# Mutating a minibinder against UPF0122 protein GMD30_06910

The target is UPF0122 protein GMD30_06910 from Eubacteriales.

Target sequence: MEEKLQQAYLYDFYGELLNEHQRRIYEDFVFNDLSLGEIAGEEGITRQGVADMIKRCGKKLSDYEKKLHLVEKFLSVKQDVEEIHRLAEQFHQTKDEQIVEQIATISNQILEEL

Starting binder sequence: DISKKDELIVLKQALSFIENELEEQIEEYEEVKKSGDEEKAIEILIFMNILSRMYDKYDKKEKKLLKN

This is the structural model for those sequences.
Amino acid sequence: MEEKLQQAYLYDFYGELLNEHQRRIYEDFVFNDLSLGEIAGEEGITRQGVADMIKRCGKKLSDYEKKLHLVEKFLSVKQDVEEIHRLAEQFHQTKDEQIVEQIATISNQILEEL
Amino acid sequence: DISKKDELIVLKQALSFIENELEEQIEEYEEVKKSGDEEKAIEILIFMNILSRMYDKYDKKEKKLLKN
């Protein structure tokens, strides 16, 4: 499950670097939840050929992410916003001023990540 | 290293992804407002603001690359 979510984000940022055939197969596997056998039947190739192509496409997308970090930056910002919300809830209940300092710290981290 | 061509392809796709996320967040915001969950609504607004800033950053970078 976490692996398929990572594959989806990689595709969302880098998928246009794949050719049309690769995109079709990768989309069927990641977004449409087709089995390797179902994809192989549609494409007229072996199940092993589909698995090999998905693995090669995944490696290509991951190699670009290692250079550009776009997925990492997006997810980091999203998680930081969720943490700010959690801290704001905690401040509402406790009125602890140290929570305001934690929110300010995370806000600065978001601005540096952008 | 990353070619200028590949970087432009990726930036264009990233801009499209962020636009789609913003549209999705707008729809979720409207739904959350109807439900009365004010704390979640605030979270969505913060995230939408940050997505807009990310869009502006990548848009400027794409335009710089297109100039040469």
């Amino acid at each position: 499950m976490e692996e398929k979510l990572q594959q989806a984000y990689l595709y969302d940022f880098y998928g246009e670097l794949l050719n049309e055939h690769q995109r079709r197969i990768y989309e069927d596997f990641v977004f449409n939840d087709l089995s390797l056998g179902e994809i192989a039947g549609e494409e007229g190739i072996t199940r092993q050929g589909v698995a090999d192509m998905i693995k090669r496409c995944g490696k290509k997308l991951s190699d670009y992410e290692k250079k550009l970090h776009l997925v990492e930056k997006f997810l980091s910002v999203k998680q930081d916003v969720e943490e700010i919300h959690r801290l704001a809830e905690q401040f509402h209940q406790t009125k602890d001023e140290q929570i305001v300092e934690q929110i300010a710290t995370i806000s600065n981290q978001i601005l540096e990540e952008l | 290293d990353i070619s200028k061509k590949d970087e432009l392809i990726v930036l264009k796709q990233a801009l499209s992804f962020i636009e789609n996320e913003l549209e999705e967040q707008i729809e979720e915001y409207e739904e959350v407002k109807k439900s009365g969950d004010e704390e979640k609504a605030i979270e969505i607004l913060i995230f939408m603001n940050i997505l807009s800033r990310m869009y502006d950053k990548y848009d400027k970078k794409e335009k710089k690359l297109l100039k040469n």

All structures and binding outcomes here are in silico predictions, not measurements.

## 1. Phe17Val/Glu43Ser

With Phe17Val/Glu43Ser, predicted binding stayed about level with the starting design. In the binder's first helix, Phe17 had rested against target Tyr9, Asp12, Phe13 and Phe74, whereas valine reached only Asp12 and Phe13. In the second helix, Ser43 removed a negative charge beside target Glu82 but gave up a hydrogen bond to His85. Losses and gains may have cancelled, and neither mutation was kept.

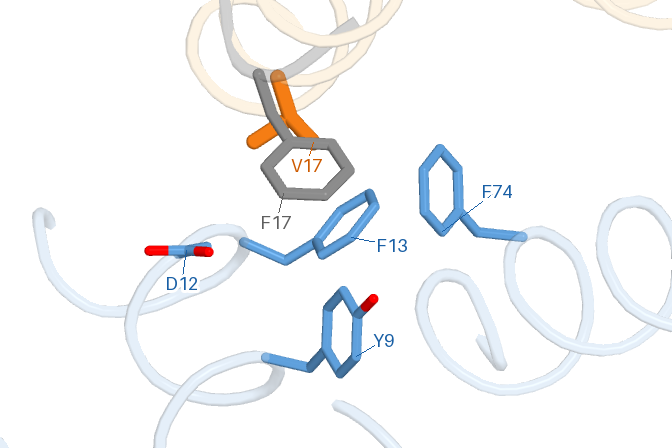
Phe17Val beside target Tyr9, Asp12, Phe13 and Phe74, with the old side chain gray, the new one orange and target residues blue. Each close-up shows one of several predicted models, with close polar atoms joined by dashes; the text follows the consensus of the predictions, so the two can differ.

## 2. Ile2Leu/Phe47Tyr

The modelled interface deteriorated sharply with Ile2Leu/Phe47Tyr. Leu2, in the binder's N-terminal loop, still met target Tyr64 and Leu68 but lost Lys67, and nearby binder Asp6 lost its hydrogen bond to Tyr64. In the second helix, Tyr47 retained target Lys78 and Val81 but lost Phe74. Its hydroxyl may suit this largely nonpolar spot poorly, though either mutation could have caused the drop.

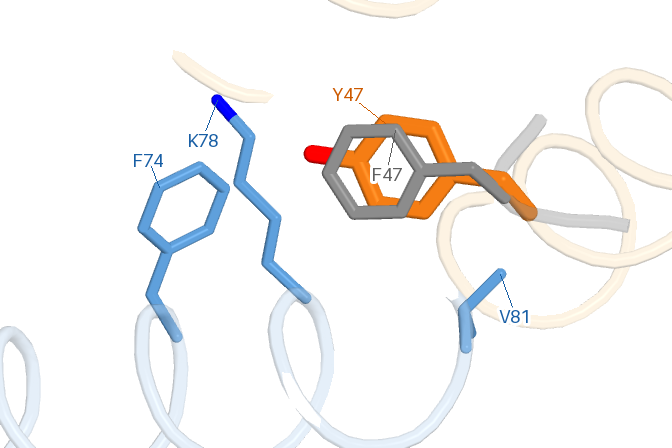
Phe47Tyr with target Phe74, Lys78 and Val81.

## 3. Phe47Trp

Phe47Trp was predicted to bind better and became the current lead. Tryptophan preserved the contacts with target Phe74, Lys78 and Val81 and added Val77, which binder Met54 now touched too, although binder Glu21 lost Phe74. The broader ring probably covered this hydrophobic stretch of target helix more completely.

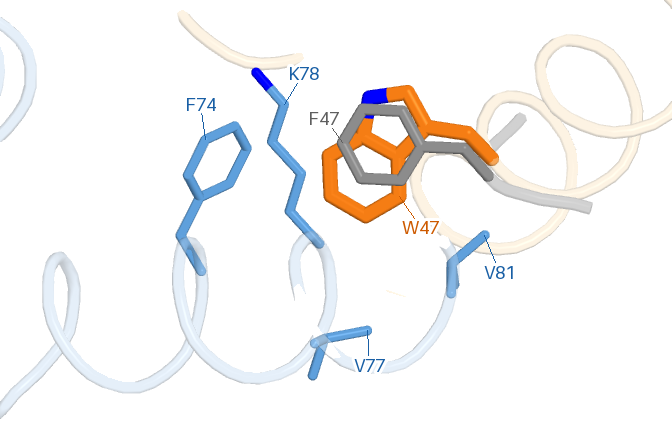
Phe47Trp with target Phe74, Val77, Lys78 and Val81.

## 4. Ala14Leu

Ala14Leu made no real difference to predicted binding and was not retained. Alanine in the first helix had touched target Phe13, and leucine reached Leu70 as well. There seemed to be room for a larger nonpolar group, but little reward for supplying one.

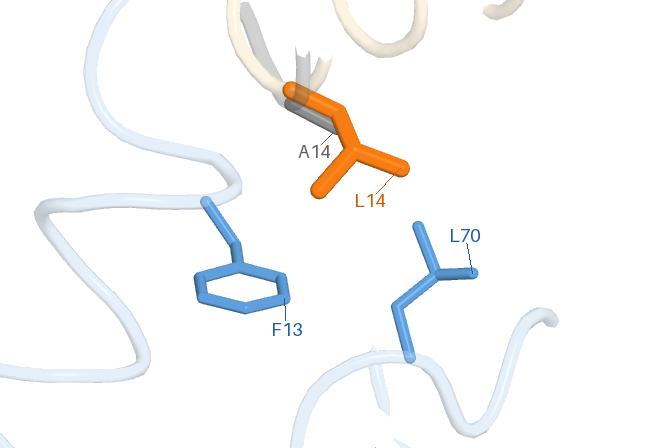
Ala14Leu with target Phe13 and Leu70.

## 5. Ser16Arg/Glu43Ala

The modelled interface improved with Ser16Arg/Glu43Ala, making this candidate the current lead. Binder Ser16 had no stable partner, while arginine formed a salt bridge with target Glu16. Ala43 stayed against target His85 without placing a carboxylate near Glu82. Both mutations plausibly suited the acidic surface, so the credit could not be divided.

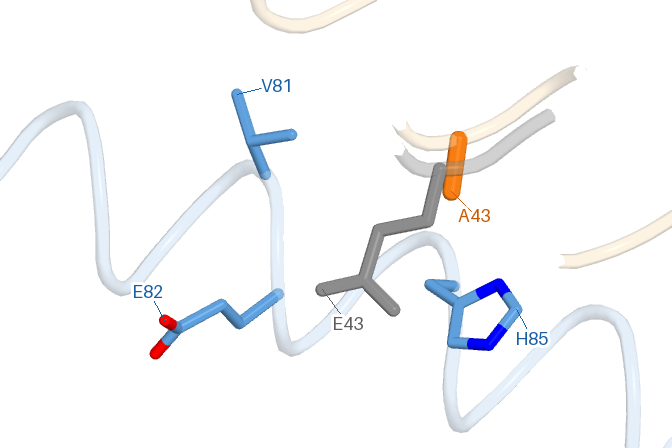
Glu43Ala with target Val81, Glu82 and His85.

## 6. Glu39Ser

Glu39Ser was also carried forward, as it was predicted to bind better than the current lead. Glu39, early in the second helix, had hydrogen-bonded to target His92 but sat close to the negative Glu89. Serine gave up His92 and hydrogen-bonded to Glu89 instead. Turning a repulsion into a hydrogen bond likely helped, even though binder Asp37 now lay near that same glutamate.

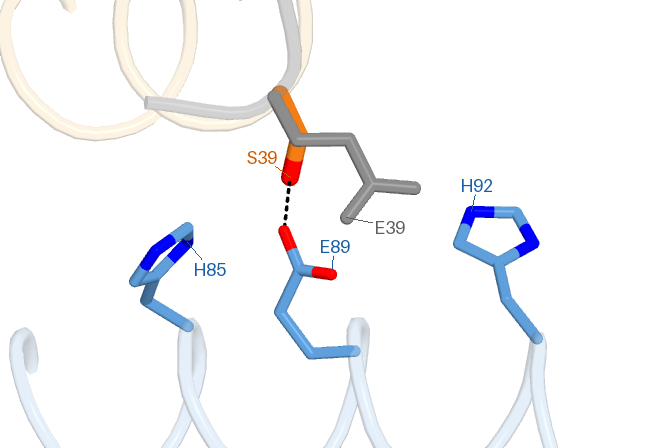
Glu39Ser with target His85, Glu89 and His92.

## 7. Asp6Glu

Asp6Glu left the modelled interface about as good as before, so Asp6 stayed. Both acids, in the first helix, lay against target Leu17 and Tyr64 and hydrogen-bonded to the tyrosine. Binder Ile2 lost touch with target Lys67, apparently at little cost.

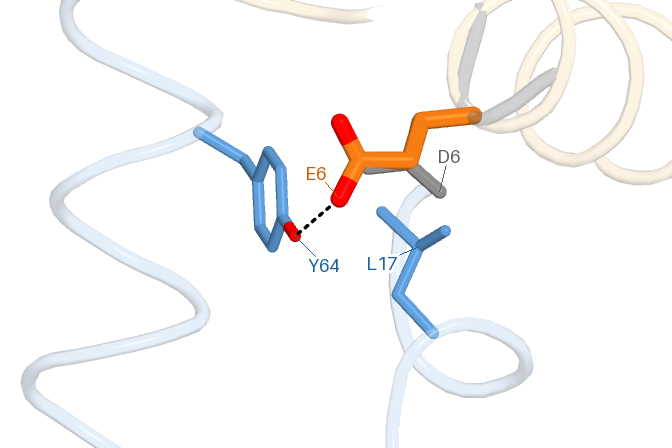
Asp6Glu with target Leu17 and Tyr64.

## 8. Gln13Tyr

For Gln13Tyr, predicted binding was far worse. Gln13, in the first helix, had hydrogen-bonded to the backbone of target Tyr11, Asp12, Gly15 and Glu16 while nestling against Phe13 and Tyr14. With tyrosine, the binder could no longer be placed reliably on the target. A slim amide can both donate and accept hydrogen bonds in a tight site, an arrangement the bulky ring presumably could not reproduce.

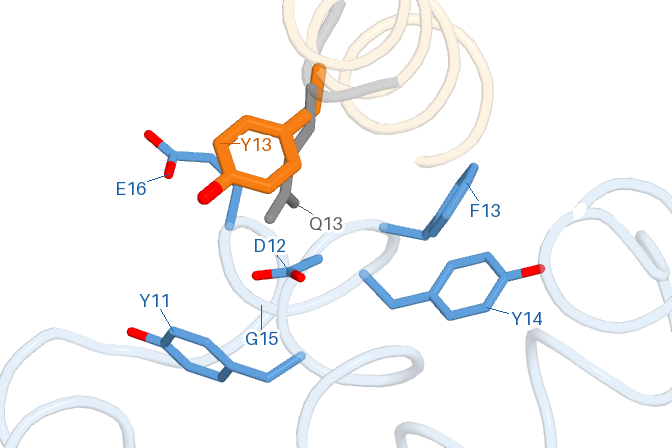
Gln13Tyr with target residues Tyr11 through Glu16.

## 9. Val10Ile

Val10Ile was predicted to bind about as well as the current lead and was set aside. Valine in the first helix already met target Tyr14, Leu17 and Leu68, and isoleucine added Tyr64. Either branched side chain seemed adequate for this hydrophobic patch.

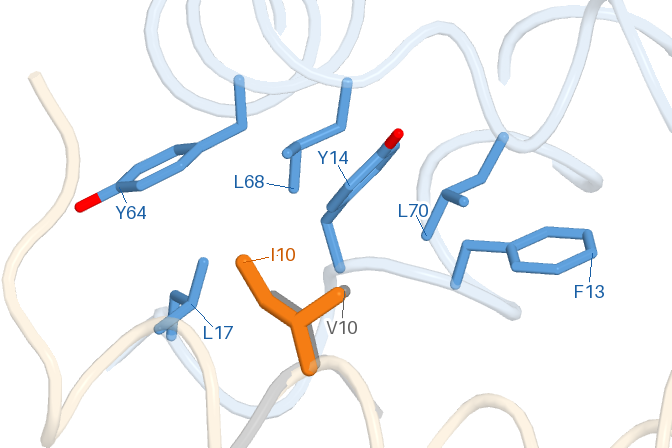
Val10Ile with target Tyr14, Leu17, Tyr64 and Leu68.

## 10. Ile9Leu/Ile50Leu

The pair Ile9Leu/Ile50Leu brought no appreciable change in predicted binding, and both isoleucines remained. Leu9 only grazed target Glu16 and Leu17, where isoleucine had made firmer contact. Leu50, in the second helix, kept target Val77, Ile110 and Leu114, while binder Met54 lost Leu114. These modest shifts in shape appeared tolerable together.

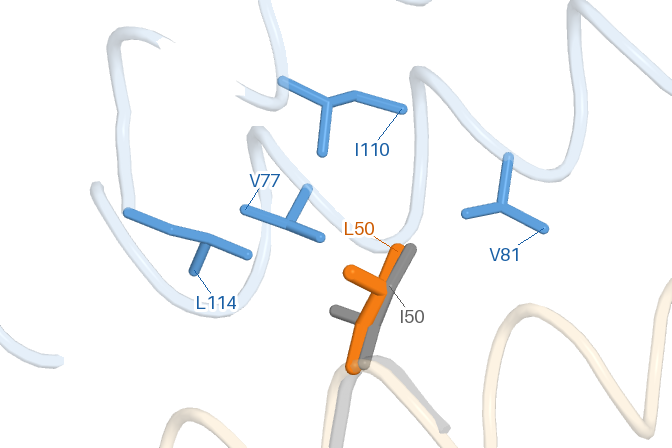
Ile50Leu with target Val77, Val81, Ile110 and Leu114.

## 11. Arg16Thr/Phe17Val

With Arg16Thr/Phe17Val, the modelled interface deteriorated. Thr16 offered no replacement for the salt bridge to target Glu16, Val17 lost target Tyr9, and binder Gln13 lost its hydrogen bond to the Gly15 backbone. A new salt bridge between binder Glu21 and target Lys78 did not make up the difference. Since Val17 had been tolerated in candidate 1, losing arginine was a reasonable suspect, but that earlier candidate carried another mutation too.

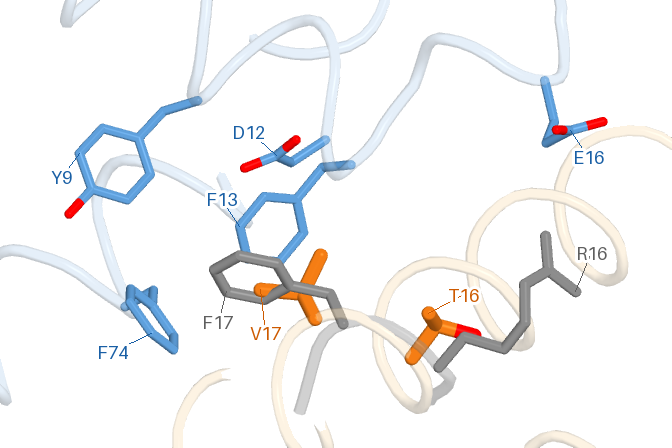
Arg16Thr/Phe17Val with target Tyr9, Asp12, Phe13, Glu16 and Phe74.

## 12. Ala14Glu

Ala14Glu was predicted to bind much worse. Glutamate touched target Phe13 just as alanine had, so the contacts alone did not explain it. Given that leucine had been tolerated, the likely problem was the cost of burying a charge against a nonpolar surface, rather than size.

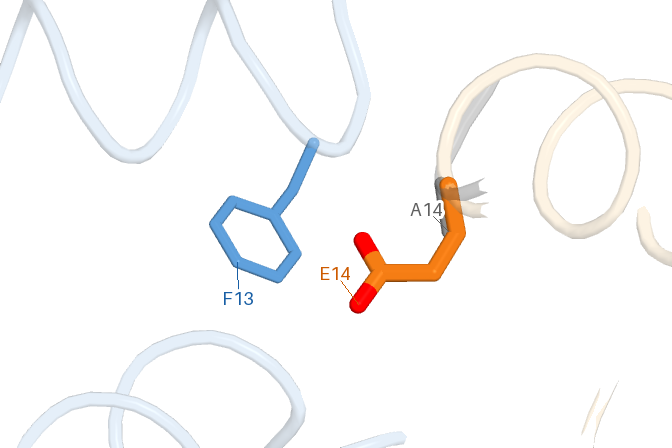
Ala14Glu with target Phe13.

## 13. Tyr58Phe

Predicted binding worsened with Tyr58Phe. Both rings lay against target Leu70 from the binder's second helix, and no contact was lost. The hydroxyl apparently mattered, for reasons the contacts did not reveal.

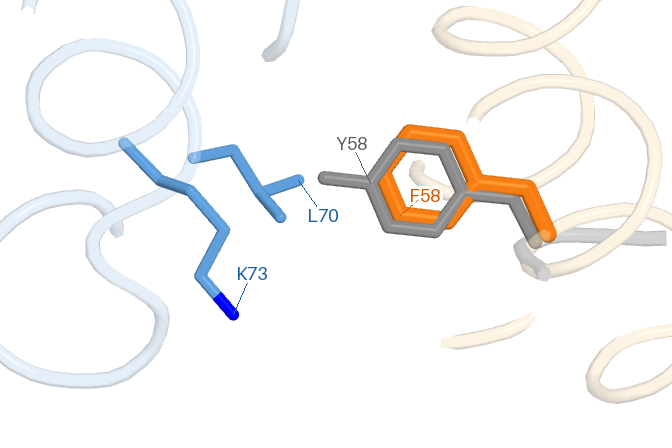
Tyr58Phe with target Leu70 and Lys73.

## 14. Arg16Asn/Phe17Arg

Arg16Asn/Phe17Arg was predicted to bind worse than the current lead. Asn16 lost the salt bridge to target Glu16. Arg17 formed one with target Asp12 and kept Phe13 and Phe74, but lost Tyr9, while binder Glu21 again paired with target Lys78. As in candidate 11, new charge pairs did not compensate for replacing Arg16 and Phe17 together.

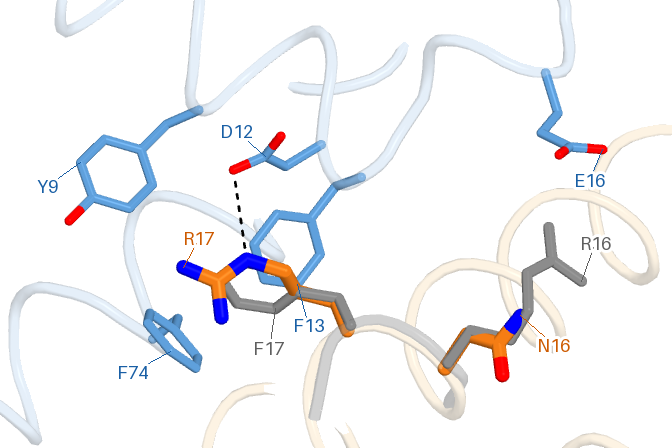
Arg16Asn/Phe17Arg with target Tyr9, Asp12, Phe13, Glu16 and Phe74.

## 15. Met54Trp

The modelled interface deteriorated on introducing Met54Trp. Tryptophan retained methionine's contacts with target Phe74, Val77 and Leu114 and added Lys73, but binder Ile50, one helical turn away, lost Leu114. The rigid ring may have crowded a site that flexible methionine fitted comfortably.

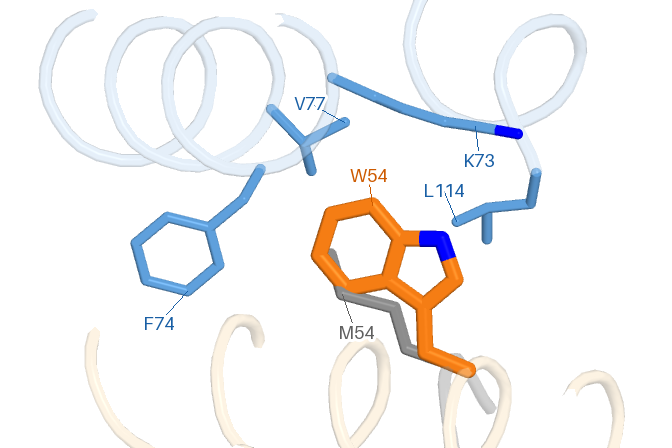
Met54Trp with target Lys73, Phe74, Val77 and Leu114.

## 16. Leu51Val

Leu51Val had essentially no effect on predicted binding and was not adopted. Leu51, in the second helix, only brushed target Phe74. Valine made no lasting contact, and binder Glu21 touched that ring instead, suggesting that position 51 contributed little directly.

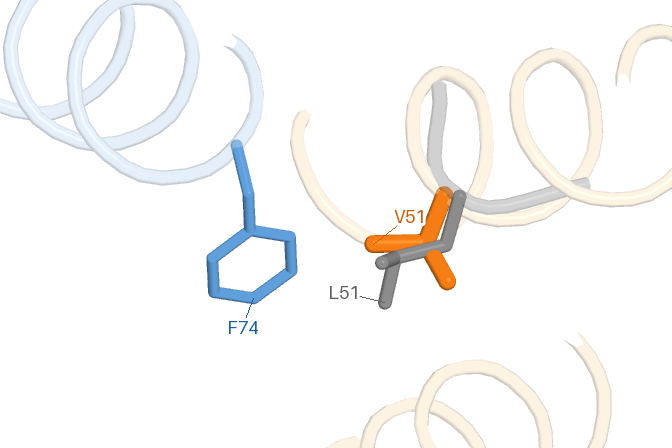
Leu51Val with target Phe74.

## 17. Asn68Gln

Under Asn68Gln, the modelled interface was effectively unchanged, so asparagine stayed. Neither amide at the binder's C-terminus engaged the target, which would account for the indifference.

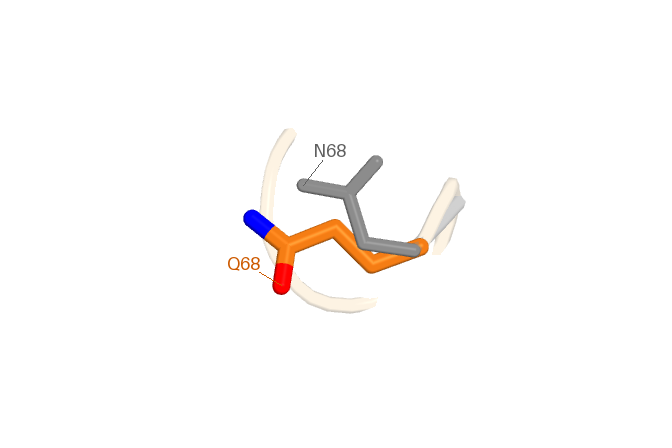
Asn68Gln, with no target residue near enough to draw.

## The resulting design and what the target wants

The best design was candidate 6, carrying Ser16Arg/Glu39Ser/Glu43Ala/Phe47Trp. It was predicted to bind far better than the starting design, with a confidently modelled interface.

Final binder sequence: DISKKDELIVLKQALRFIENELEEQIEEYEEVKKSGDESKAIAILIWMNILSRMYDKYDKKEKKLLKN

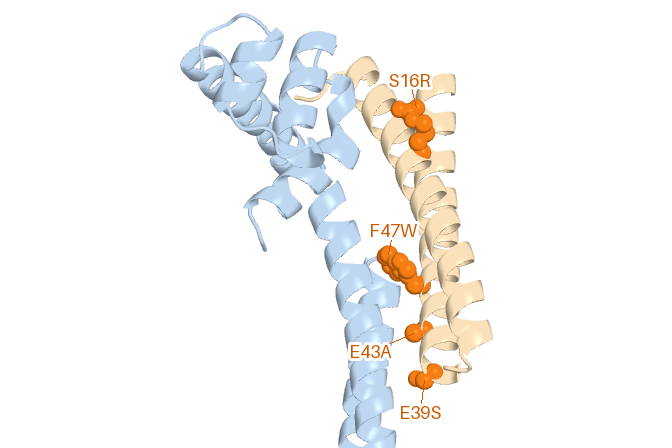
The final complex, with the target pale blue, the binder pale orange and side chains that differ from the start as orange spheres.

On the binder's first helix, the predictions favored Gln13 as an anchor to the target backbone around Tyr11 to Glu16. They accepted either acid at position 6 to hydrogen-bond with target Tyr64, valine or isoleucine at 10, and alanine or leucine at 14. Arg16 facing target Glu16 and Phe17 against the target's aromatic residues were preferred as a pair, though neither was tested alone.

On the second helix, the predictions favored Trp47 over target Phe74, Val77 and Val81, an aliphatic residue at 50, methionine at 54 and tyrosine at 58. Near target Glu82 and Glu89, they favored small, uncharged residues at binder positions 43 and 39, with the clearest evidence for Ser39.

The mutations to avoid, by these predictions, were above all a bulky ring at 13, an acid at 14 and the Ile2Leu/Phe47Tyr combination. Tryptophan at 54 and phenylalanine at 58 were also disfavored. Extra bulk was rewarded only at 47, so an added contact was not in itself a sign of better predicted binding.